Nanobody variants against nucleoid-associated protein EDM53_04745

The target was nucleoid-associated protein EDM53_04745 from Rickettsiales, or possibly one domain of it: MNINQIMKQASMLQNKMQEVQQRLDILDVTGTSGGGMVKATVSGKGEIKKISIDKSLVSSGDDIEILEDLIVTALKNAKSNADALVQEEMQTLGIPLEMMKLPI

Starting nanobody, with both chains numbered sequentially: DVQLVESGGGLVQAGGSLRVSCAASGRTSSVKVMGWFRQAPGKEREFVAAISWNPVASYYADSVKGRFTISRDSAKNTVYLQMNSLKPEDTAVYYCAALRGLHPLLWDLEEGYDYWGQGTQVTVSS

Predicted starting complex, target first:
């Protein structure tokens, strides 16, 4: 493969990466903890959007530290799910994850 | 070899709520995404919402965002569309669709889906 073909393929890959990144920004990815009683929503890129807490956790008077731990766990789970979604889409397209960091 | 059956459609007044559901049966192990499309009389079928199984991710058309919620029951291979603050413009036949594989770029493209249901009528009166 010559240098001109390499440059063409890099440009096509950058265009596909941009399309994937734009879609990832608008996806809602869910993570949970406490058997689903705490739910976190992030974008496909891991940007935090929302936390939802079951009223039973608040109205029961449970230890606040337990609730804080469940929130962190749900957020970590949501971010891990976002990373997995990115990874699967990149593998489907044959795009190495390093290429998402290329400057345009 | 995957069958999709919608239910829960009906007549509702503007401002009201309705929940439609879609049950998947048959060889569902490869189904990773289920979505809703709708078609009003004289118009093309348009995307409404989609949800994936693992990981759980969802995507909404701008026209329904904030009013509609897509959810799932993985034990029953069933997806739900909770439709709140309904408008006459939401009147349509609502179609359930299923996609093998995750493929987030295909979720709003009707030609990307492998299986389709027969549709359920939702009518919103003014």
């Amino acid at each position: 493969m010559n240098i001109n073909q390499i440059m063409k393929q890099a440009s096509m890959l950058q265009n596909k990466m941009q399309e994937v990144q734009q879609r990832l920004d608008i996806l809602d990815v869910t993570g949970t903890s406490g058997g689903g009683m705490v739910k976190a929503t992030v974008s496909g890129k891991g940007e935090i959007k929302k936390i939802s807490i079951d009223k039973s956790l608040v109205s029961s008077g449970d230890d606040i530290e337990i609730l804080e731990d469940l929130i962190v766990t749900a957020l970590k789970n949501a971010k891990s799910n976002a990373d997995a979604l990115v990874q699967e889409e990149m593998q489907t397209l044959g795009i190495p994850l390093e290429m998402m960091k290329l400057p345009i | 070899d995957v069958q999709l059956v919608e239910s829960g459609g009906g007549l509702v007044q503007a401002g009201g709520s309705l929940r439609v559901s879609c049950a998947a049966s048959g060889r569902t192990s490869s189904v990773k995404v289920m979505g809703w499309f709708r078609q009003a009389p004289g118009k093309e079928r348009e995307f409404v919402a989609a949800i994936s199984w693992n990981p759980v991710a969802s995507y909404y058309a701008d026209s329904v965002k904030g009013r509609f919620t897509i959810s799932r029951d993985s034990a029953k291979n069933t997806v739900y569309l909770q439709m709140n603050s309904l408008k006459p413009e939401d009147t349509a036949v609502y179609y359930c669709a299923a996609l093998r594989g995750l493929h987030p770029l295909l979720w709003d493209l009707e030609e990307g889906y492998d299986y389709w249901g027969q549709g359920t009528q939702v009518t919103v009166s003014s």

All structures and binding outcomes here were computed, not measured.

1. The predicted effect of A57Y, in CDR2, was strongly negative. Ala57 had rested against the target's Val29, and with tyrosine the complex could not be modelled reliably. The ring may have been too bulky for the loop as it then sat.

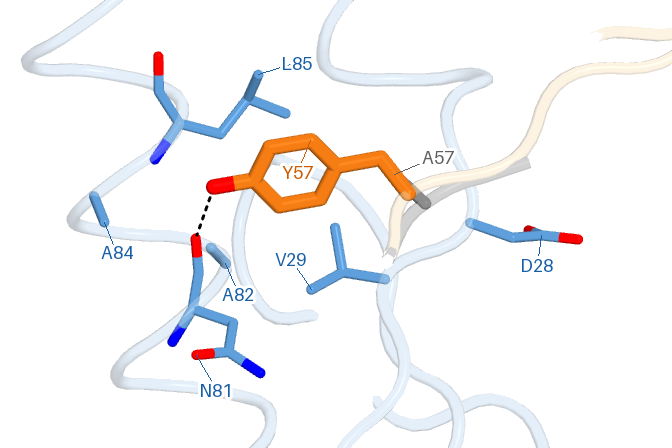
A57Y near the target's Val29, Asn81 and Leu85, with the old side chain gray, the new one orange and target residues blue. These views use one predicted model apiece and draw its polar contacts as dashes; the text goes by what most predictions agree on, which may be fewer bonds.

2. A57F in CDR2 with D108E in CDR3 also had a strongly negative predicted effect. These mutations enlarged the alanine beside the target's Val29 and lengthened the aspartate that formed a salt bridge with its Arg23. No dependable binding mode emerged, so their roles could not be separated.

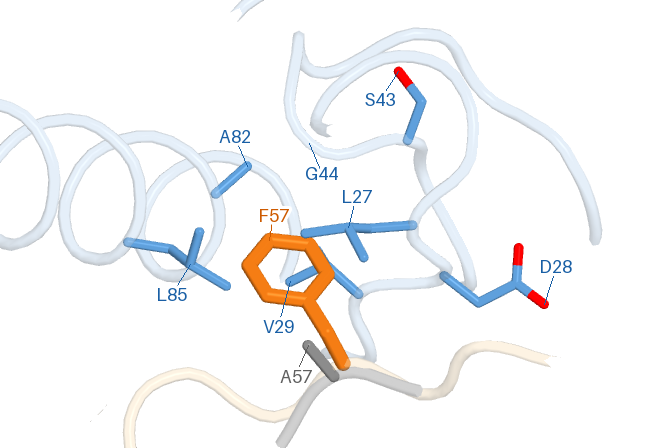
A57F, overlaid on the earlier pose, near the target's Leu27, Val29 and Leu85.

3. For P55L in CDR2 with L105D in CDR3, the predicted effect was negative. Pro55 had lain against the target's Asn81 and Leu85, and Leu105 against its Val20 and Arg23. The variant's placement was uncertain, though a carboxylate would plausibly suit a valine neighbour poorly.

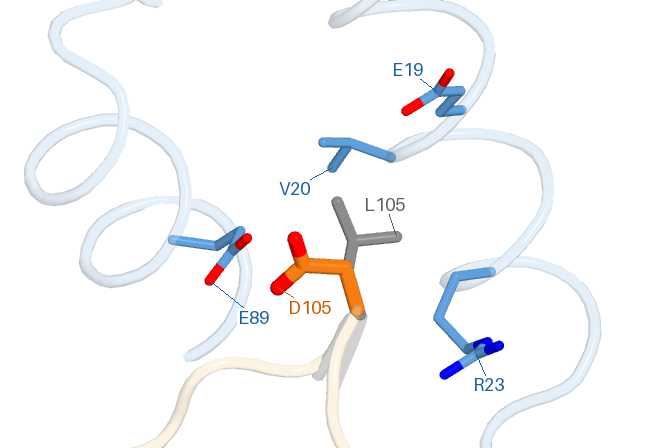
L105D, overlaid on the earlier pose, near the target's Glu19, Val20 and Arg23.

4. The CDR3 pair L102G and H103S was predicted to be neutral. Glycine gave up the leucine's contacts with the target's Leu85 and Glu88. Ser103 hydrogen-bonded to the target's Glu89, which histidine had only grazed, so a polar gain may have offset the lost packing.

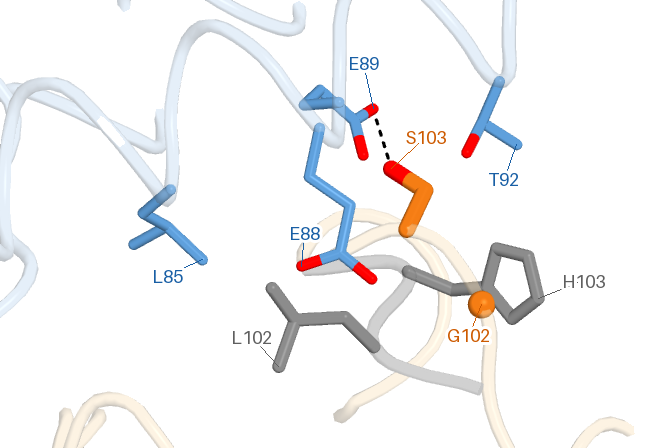
L102G and H103S beside the target's Leu85, Glu88, Glu89 and Thr92.

5. Y59T in CDR2 with L102Q left the prediction essentially unchanged. Tyr59 had covered the target's Arg23, Ile26 and Leu27, whereas threonine kept Leu27 and hydrogen-bonded to the Ile26 backbone. Gln102 retained only the target's Leu85, and the binder's Pro104 lost its backbone hydrogen bond to Arg23. Neither original side chain appeared essential.

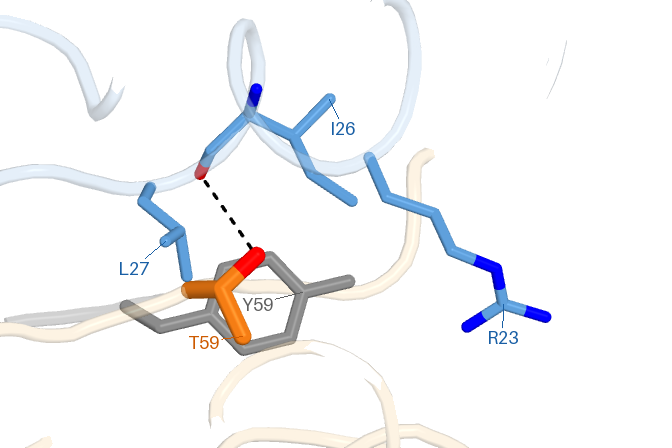
Y59T beside the target's Arg23, Ile26 and Leu27.

6. Combining P55I and Y59I had a neutral predicted effect. Ile55 added the target's Ala84 to the proline's partners, Asn81 and Leu85. Ile59 kept the target's Arg23 and Ile26 but let go of Leu27, making this look like an even exchange of nonpolar contacts.

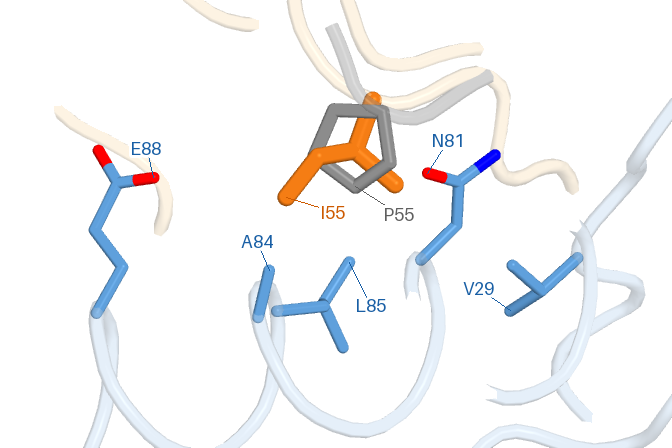
P55I beside the target's Asn81, Ala84 and Leu85.

7. L105R made little predicted difference. The residue left the target's Val20 and Arg23 to lie against Thr92 and Met100, hydrogen-bonding to Glu89 through its own backbone and to the backbones of Thr92 and Ile95. The binder's Leu106 also reached Met100, and its Asp114 paired with the target's Lys101, while Tyr59 lost contact with Arg23. The new contacts apparently only compensated for the old.

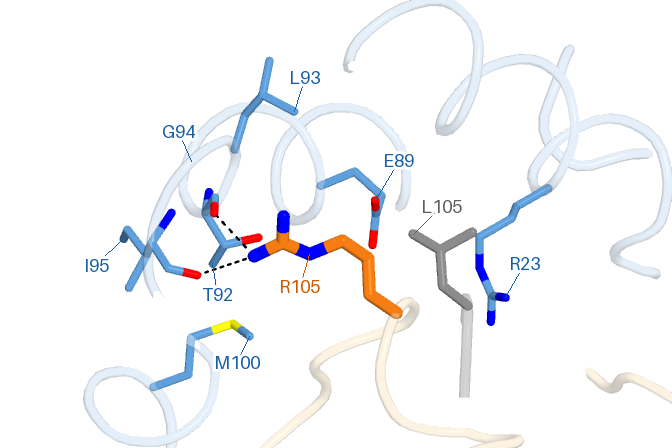
L105R among the target's Glu89, Thr92, Ile95 and Met100.

8. With S58R in CDR2 and P104I in CDR3, the predicted effect was strongly positive. Arg58 kept the serine's backbone pairing with the target's strand at Asp28 and added a hydrogen bond to Thr30. Pro104 had touched the target's Leu27, Leu85 and Glu89, with a backbone hydrogen bond to Arg23. Ile104 nestled among Arg23, Leu24, Leu27 and Glu89, its backbone now bonding to both Arg23 and Glu89. Unlike proline, isoleucine has a backbone NH to donate, which may explain the added bond. The binder's Leu102 and His103 also engaged Glu89, and its Lys32 formed a salt bridge with the target's Glu88. Neither mutation was tested alone, and both were carried forward in the running best.

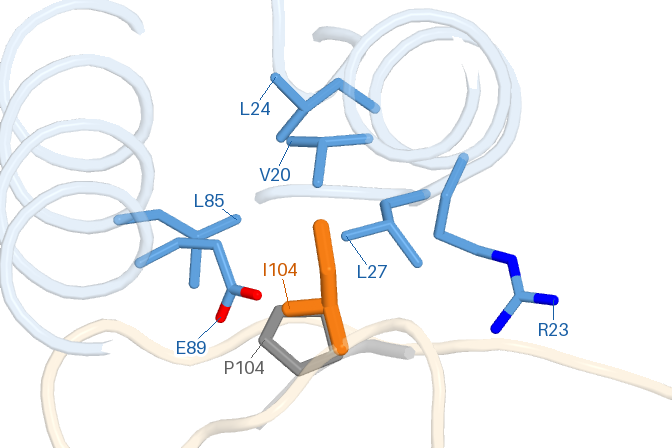
P104I among the target's Arg23, Leu24, Leu27 and Glu89.

9. The predicted effect of L102I was neutral. Isoleucine kept the target's Leu85 and Glu88 but lost Glu89, and the binder's Lys32 no longer paired with Glu88. Those lost contacts seemed to matter little.

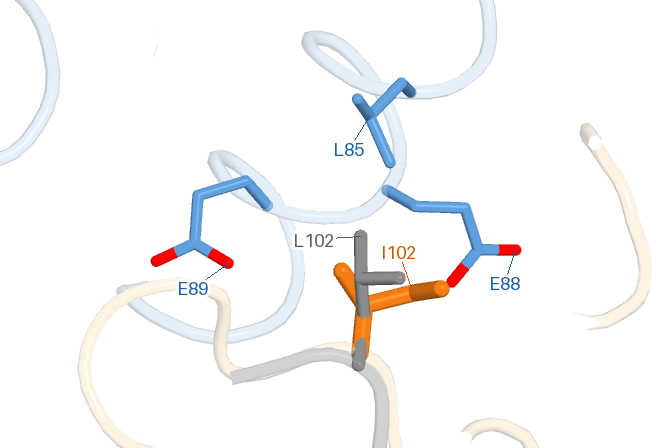
L102I beside the target's Leu85, Glu88 and Glu89.

10. P55A with I104S had a strongly negative predicted effect. Ala55 left the target's Asn81 and Leu85. Ser104 merely brushed Glu89, without the isoleucine's packing or backbone bonds. The binder's Leu105 moved onto the target's Leu24 and Leu27, while Leu102 and His103 lost helix contacts. A small polar residue at 104 probably could not hold CDR3 in place, although P55A may have contributed.

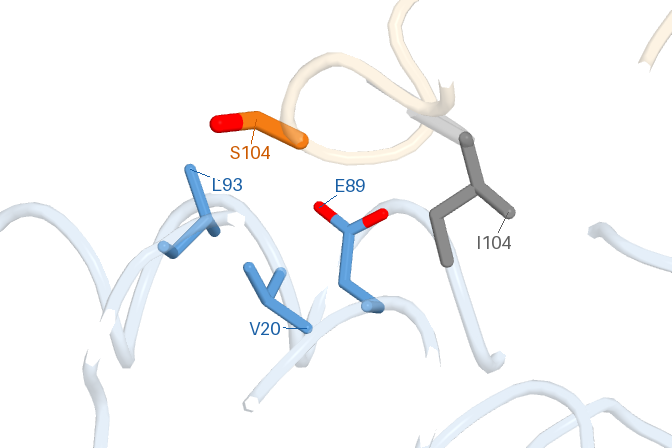
I104S, with the old binder overlaid on the new pose, near the target's Val20, Glu89 and Leu93.

11. For R58M with L105K, the predicted effect was large and negative. Met58 kept the backbone pairing with the target's Asp28 but lost the bond to Thr30, and the binder's Val56 lost its own backbone pairing with Thr30. Lys105 traded packing against the target's Glu19, Val20 and Arg23 for a salt bridge to Glu19 and a backbone bond to Arg23. The new charge pair apparently could not cover the combined losses.

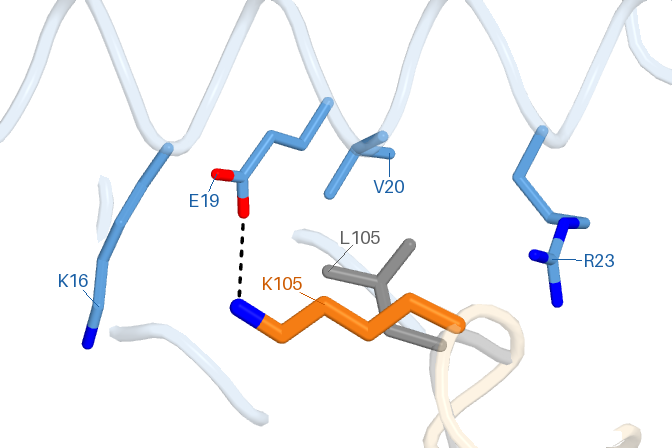
L105K beside the target's Glu19, Val20 and Arg23.

12. N54D, in CDR2, was neutral in the prediction. Both side chains only skimmed the target's Glu88, probably too loosely for the added negative charge to matter.

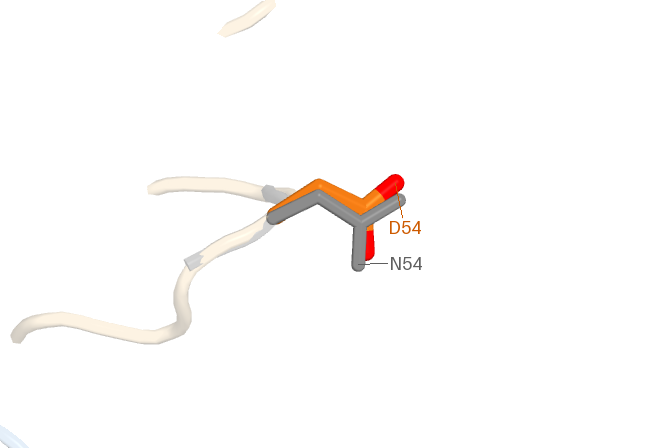
N54D, with no target residue close enough to be drawn.

13. The predicted effect of P55G was positive. Glycine surrendered the proline's contacts with the target's Asn81 and Leu85 and only grazed Thr30. However, the binder's Val56 gained a further backbone hydrogen bond to Thr30 and settled against Asn81. Replacing a rigid ring with a flexible residue may have let CDR2 fit the strand better. This variant became the running best.

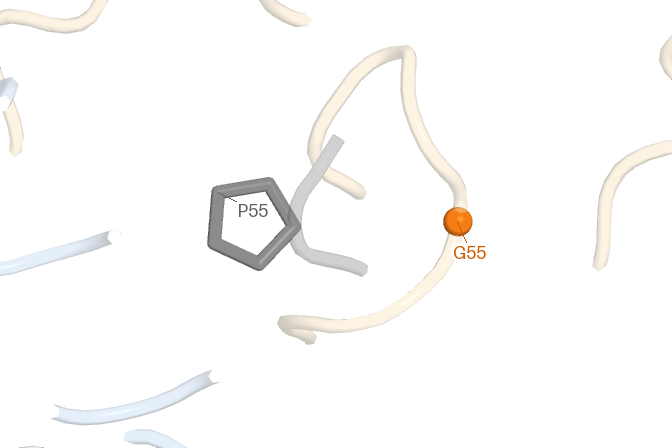
P55G, with the old binder overlaid on the new pose and no target residue close enough to be drawn.

14. Y59N with I104T gave a strongly negative predicted effect. Asn59 kept the target's Ile26 and Leu27 but lost Arg23. Thr104 touched only the target's Leu93, abandoning the isoleucine's site and backbone bonds. The binder's Leu105 and Leu106 moved toward that site, while Arg58 lost Thr30, and Ala57 and Leu102 lost Leu85. Since position 59 had tolerated earlier changes, the smaller, polar residue at 104 was the likelier cause.

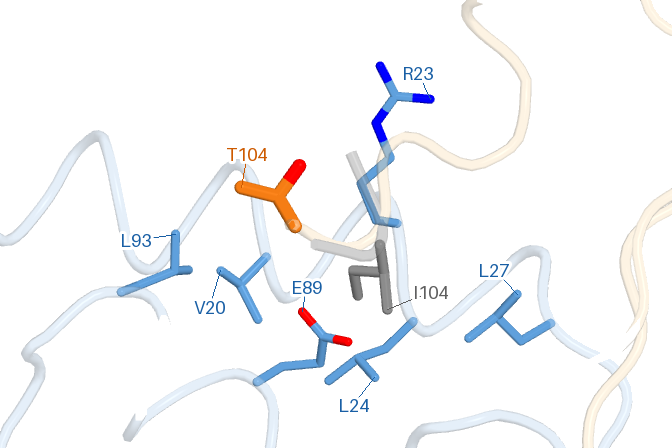
I104T near the target's Arg23, Leu24, Leu27, Glu89 and Leu93.

15. The predicted effect of A57P with L105A was strongly negative, and the binder could not be placed with confidence. Ala57 had been touching the target's Leu85, and Leu105 its Glu19, Val20 and Arg23. Proline may have distorted the backbone next to the strand pairing, while alanine offered much less surface to the helix.

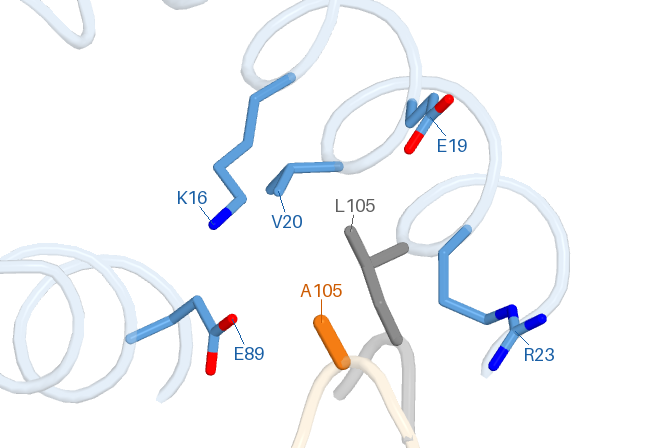
L105A, overlaid on the earlier pose, near the target's Glu19, Val20 and Arg23.

16. V56I in CDR2 with L105F was also strongly negative in the prediction. Ile56 preserved the valine's contacts with the target's Thr30 and Asn81. Phe105 kept the target's Glu19 and Val20 but exchanged Arg23 for Leu93. The binder's Leu102 lost Glu89, and its Lys65 approached the target's Lys49, a potentially repulsive pairing. These modest shifts did not clearly explain so large a drop.

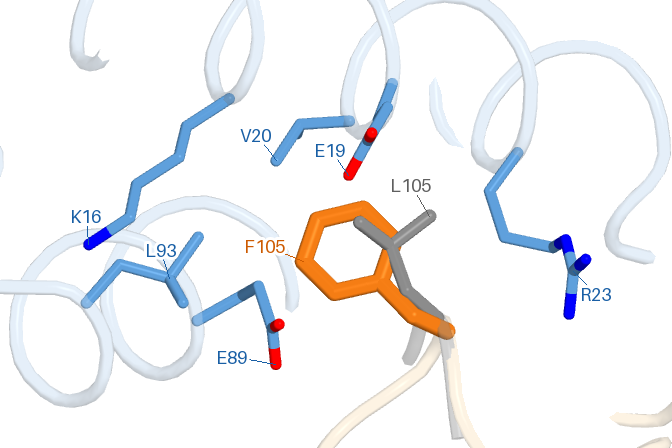
L105F near the target's Glu19, Val20, Arg23 and Leu93.

17. R58S and I104P, which restored the starting residues, had a strongly negative predicted effect. Ser58 lost the bond to the target's Thr30. Pro104 kept the backbone bond to Arg23 but not the one to Glu89, and no longer reached Leu24 or Leu27. This supported the value of Arg58 and Ile104 as a pair, without separating them.

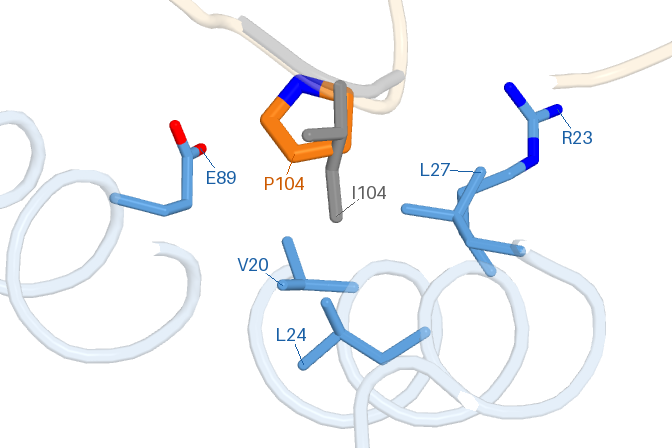
I104P near the target's Arg23, Leu24, Leu27 and Glu89.

18. For R58T with D108G, the predicted effect was negative. Thr58 kept the backbone pairing with the target's Asp28 but lost Thr30, and Gly108 could not form the salt bridge with the target's Arg23. Either polar loss could have accounted for the decline.

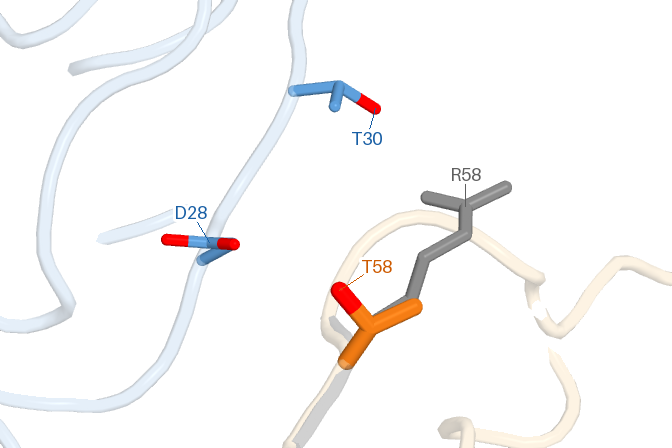
R58T beside the target's Asp28 and Thr30.

19. A57Y with G112E, in CDR3, had a positive predicted effect. Where alanine had touched only the target's Leu85, Tyr57 lay against Leu27, Val29, Asn81 and Leu85 and hydrogen-bonded to the Asn81 backbone. Position 112 made no lasting target contact before or after. The binder's Tyr59 and His103 gained hydrogen bonds to the target's Arg23 and Glu89 respectively, and Ile104 reached Leu85. The Lys32 salt bridge, the extra Val56 bond and the Leu102 contact with Leu85 were lost. Tyrosine looked the likelier contributor, though it was not isolated here. The contrast with the first variant suggested that the intervening mutations, perhaps P55G, had made room for the ring. Both mutations were kept.

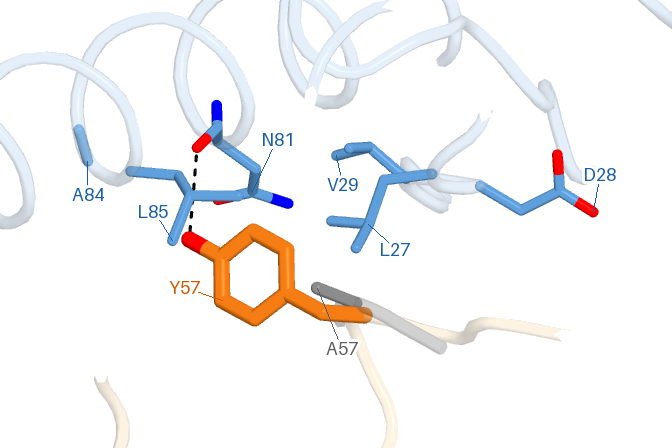
A57Y among the target's Leu27, Val29, Asn81 and Leu85.

The last variant was the best overall, with a confidently modelled interface and a large predicted improvement over the start. It carried P55G, A57Y, S58R, P104I and G112E: DVQLVESGGGLVQAGGSLRVSCAASGRTSSVKVMGWFRQAPGKEREFVAAISWNGVYRYYADSVKGRFTISRDSAKNTVYLQMNSLKPEDTAVYYCAALRGLHILLWDLEEEYDYWGQGTQVTVSS

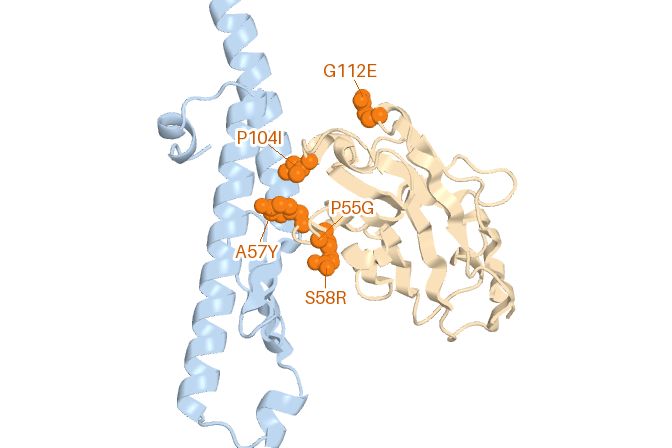
The final complex, with the target pale blue, the binder pale orange and side chains that differ from the start as orange spheres.

Against this target, the predictions favored a CDR2 that paired with the exposed strand, through the backbone of binder residue 56 at Thr30 and of residue 58 at Asp28. Arginine at 58 added a hydrogen bond to Thr30. Glycine was favored at 55, and in that setting tyrosine at 57 filled the space between the target's Val29 and Leu85.

In CDR3, the predictions favored isoleucine at 104, a sizeable hydrophobic side chain against the target's Leu24, Leu27 and Leu85, with its backbone bonded to Arg23 and Glu89. Leucine at 105 covered the target's Val20, and aspartate at 108 paired with Arg23. Tyr59 and His103 supplied further hydrogen bonds, although they, like binder positions 54 and 102, had tolerated substitution.

The predictions disfavored variants with serine, threonine or proline at 104, those that gave up Arg58, and those with aspartate, lysine, alanine or phenylalanine at 105. All of these came from paired mutations, so individual blame remained uncertain. They also argued against an aromatic ring at 57 in the otherwise unchanged starting loops.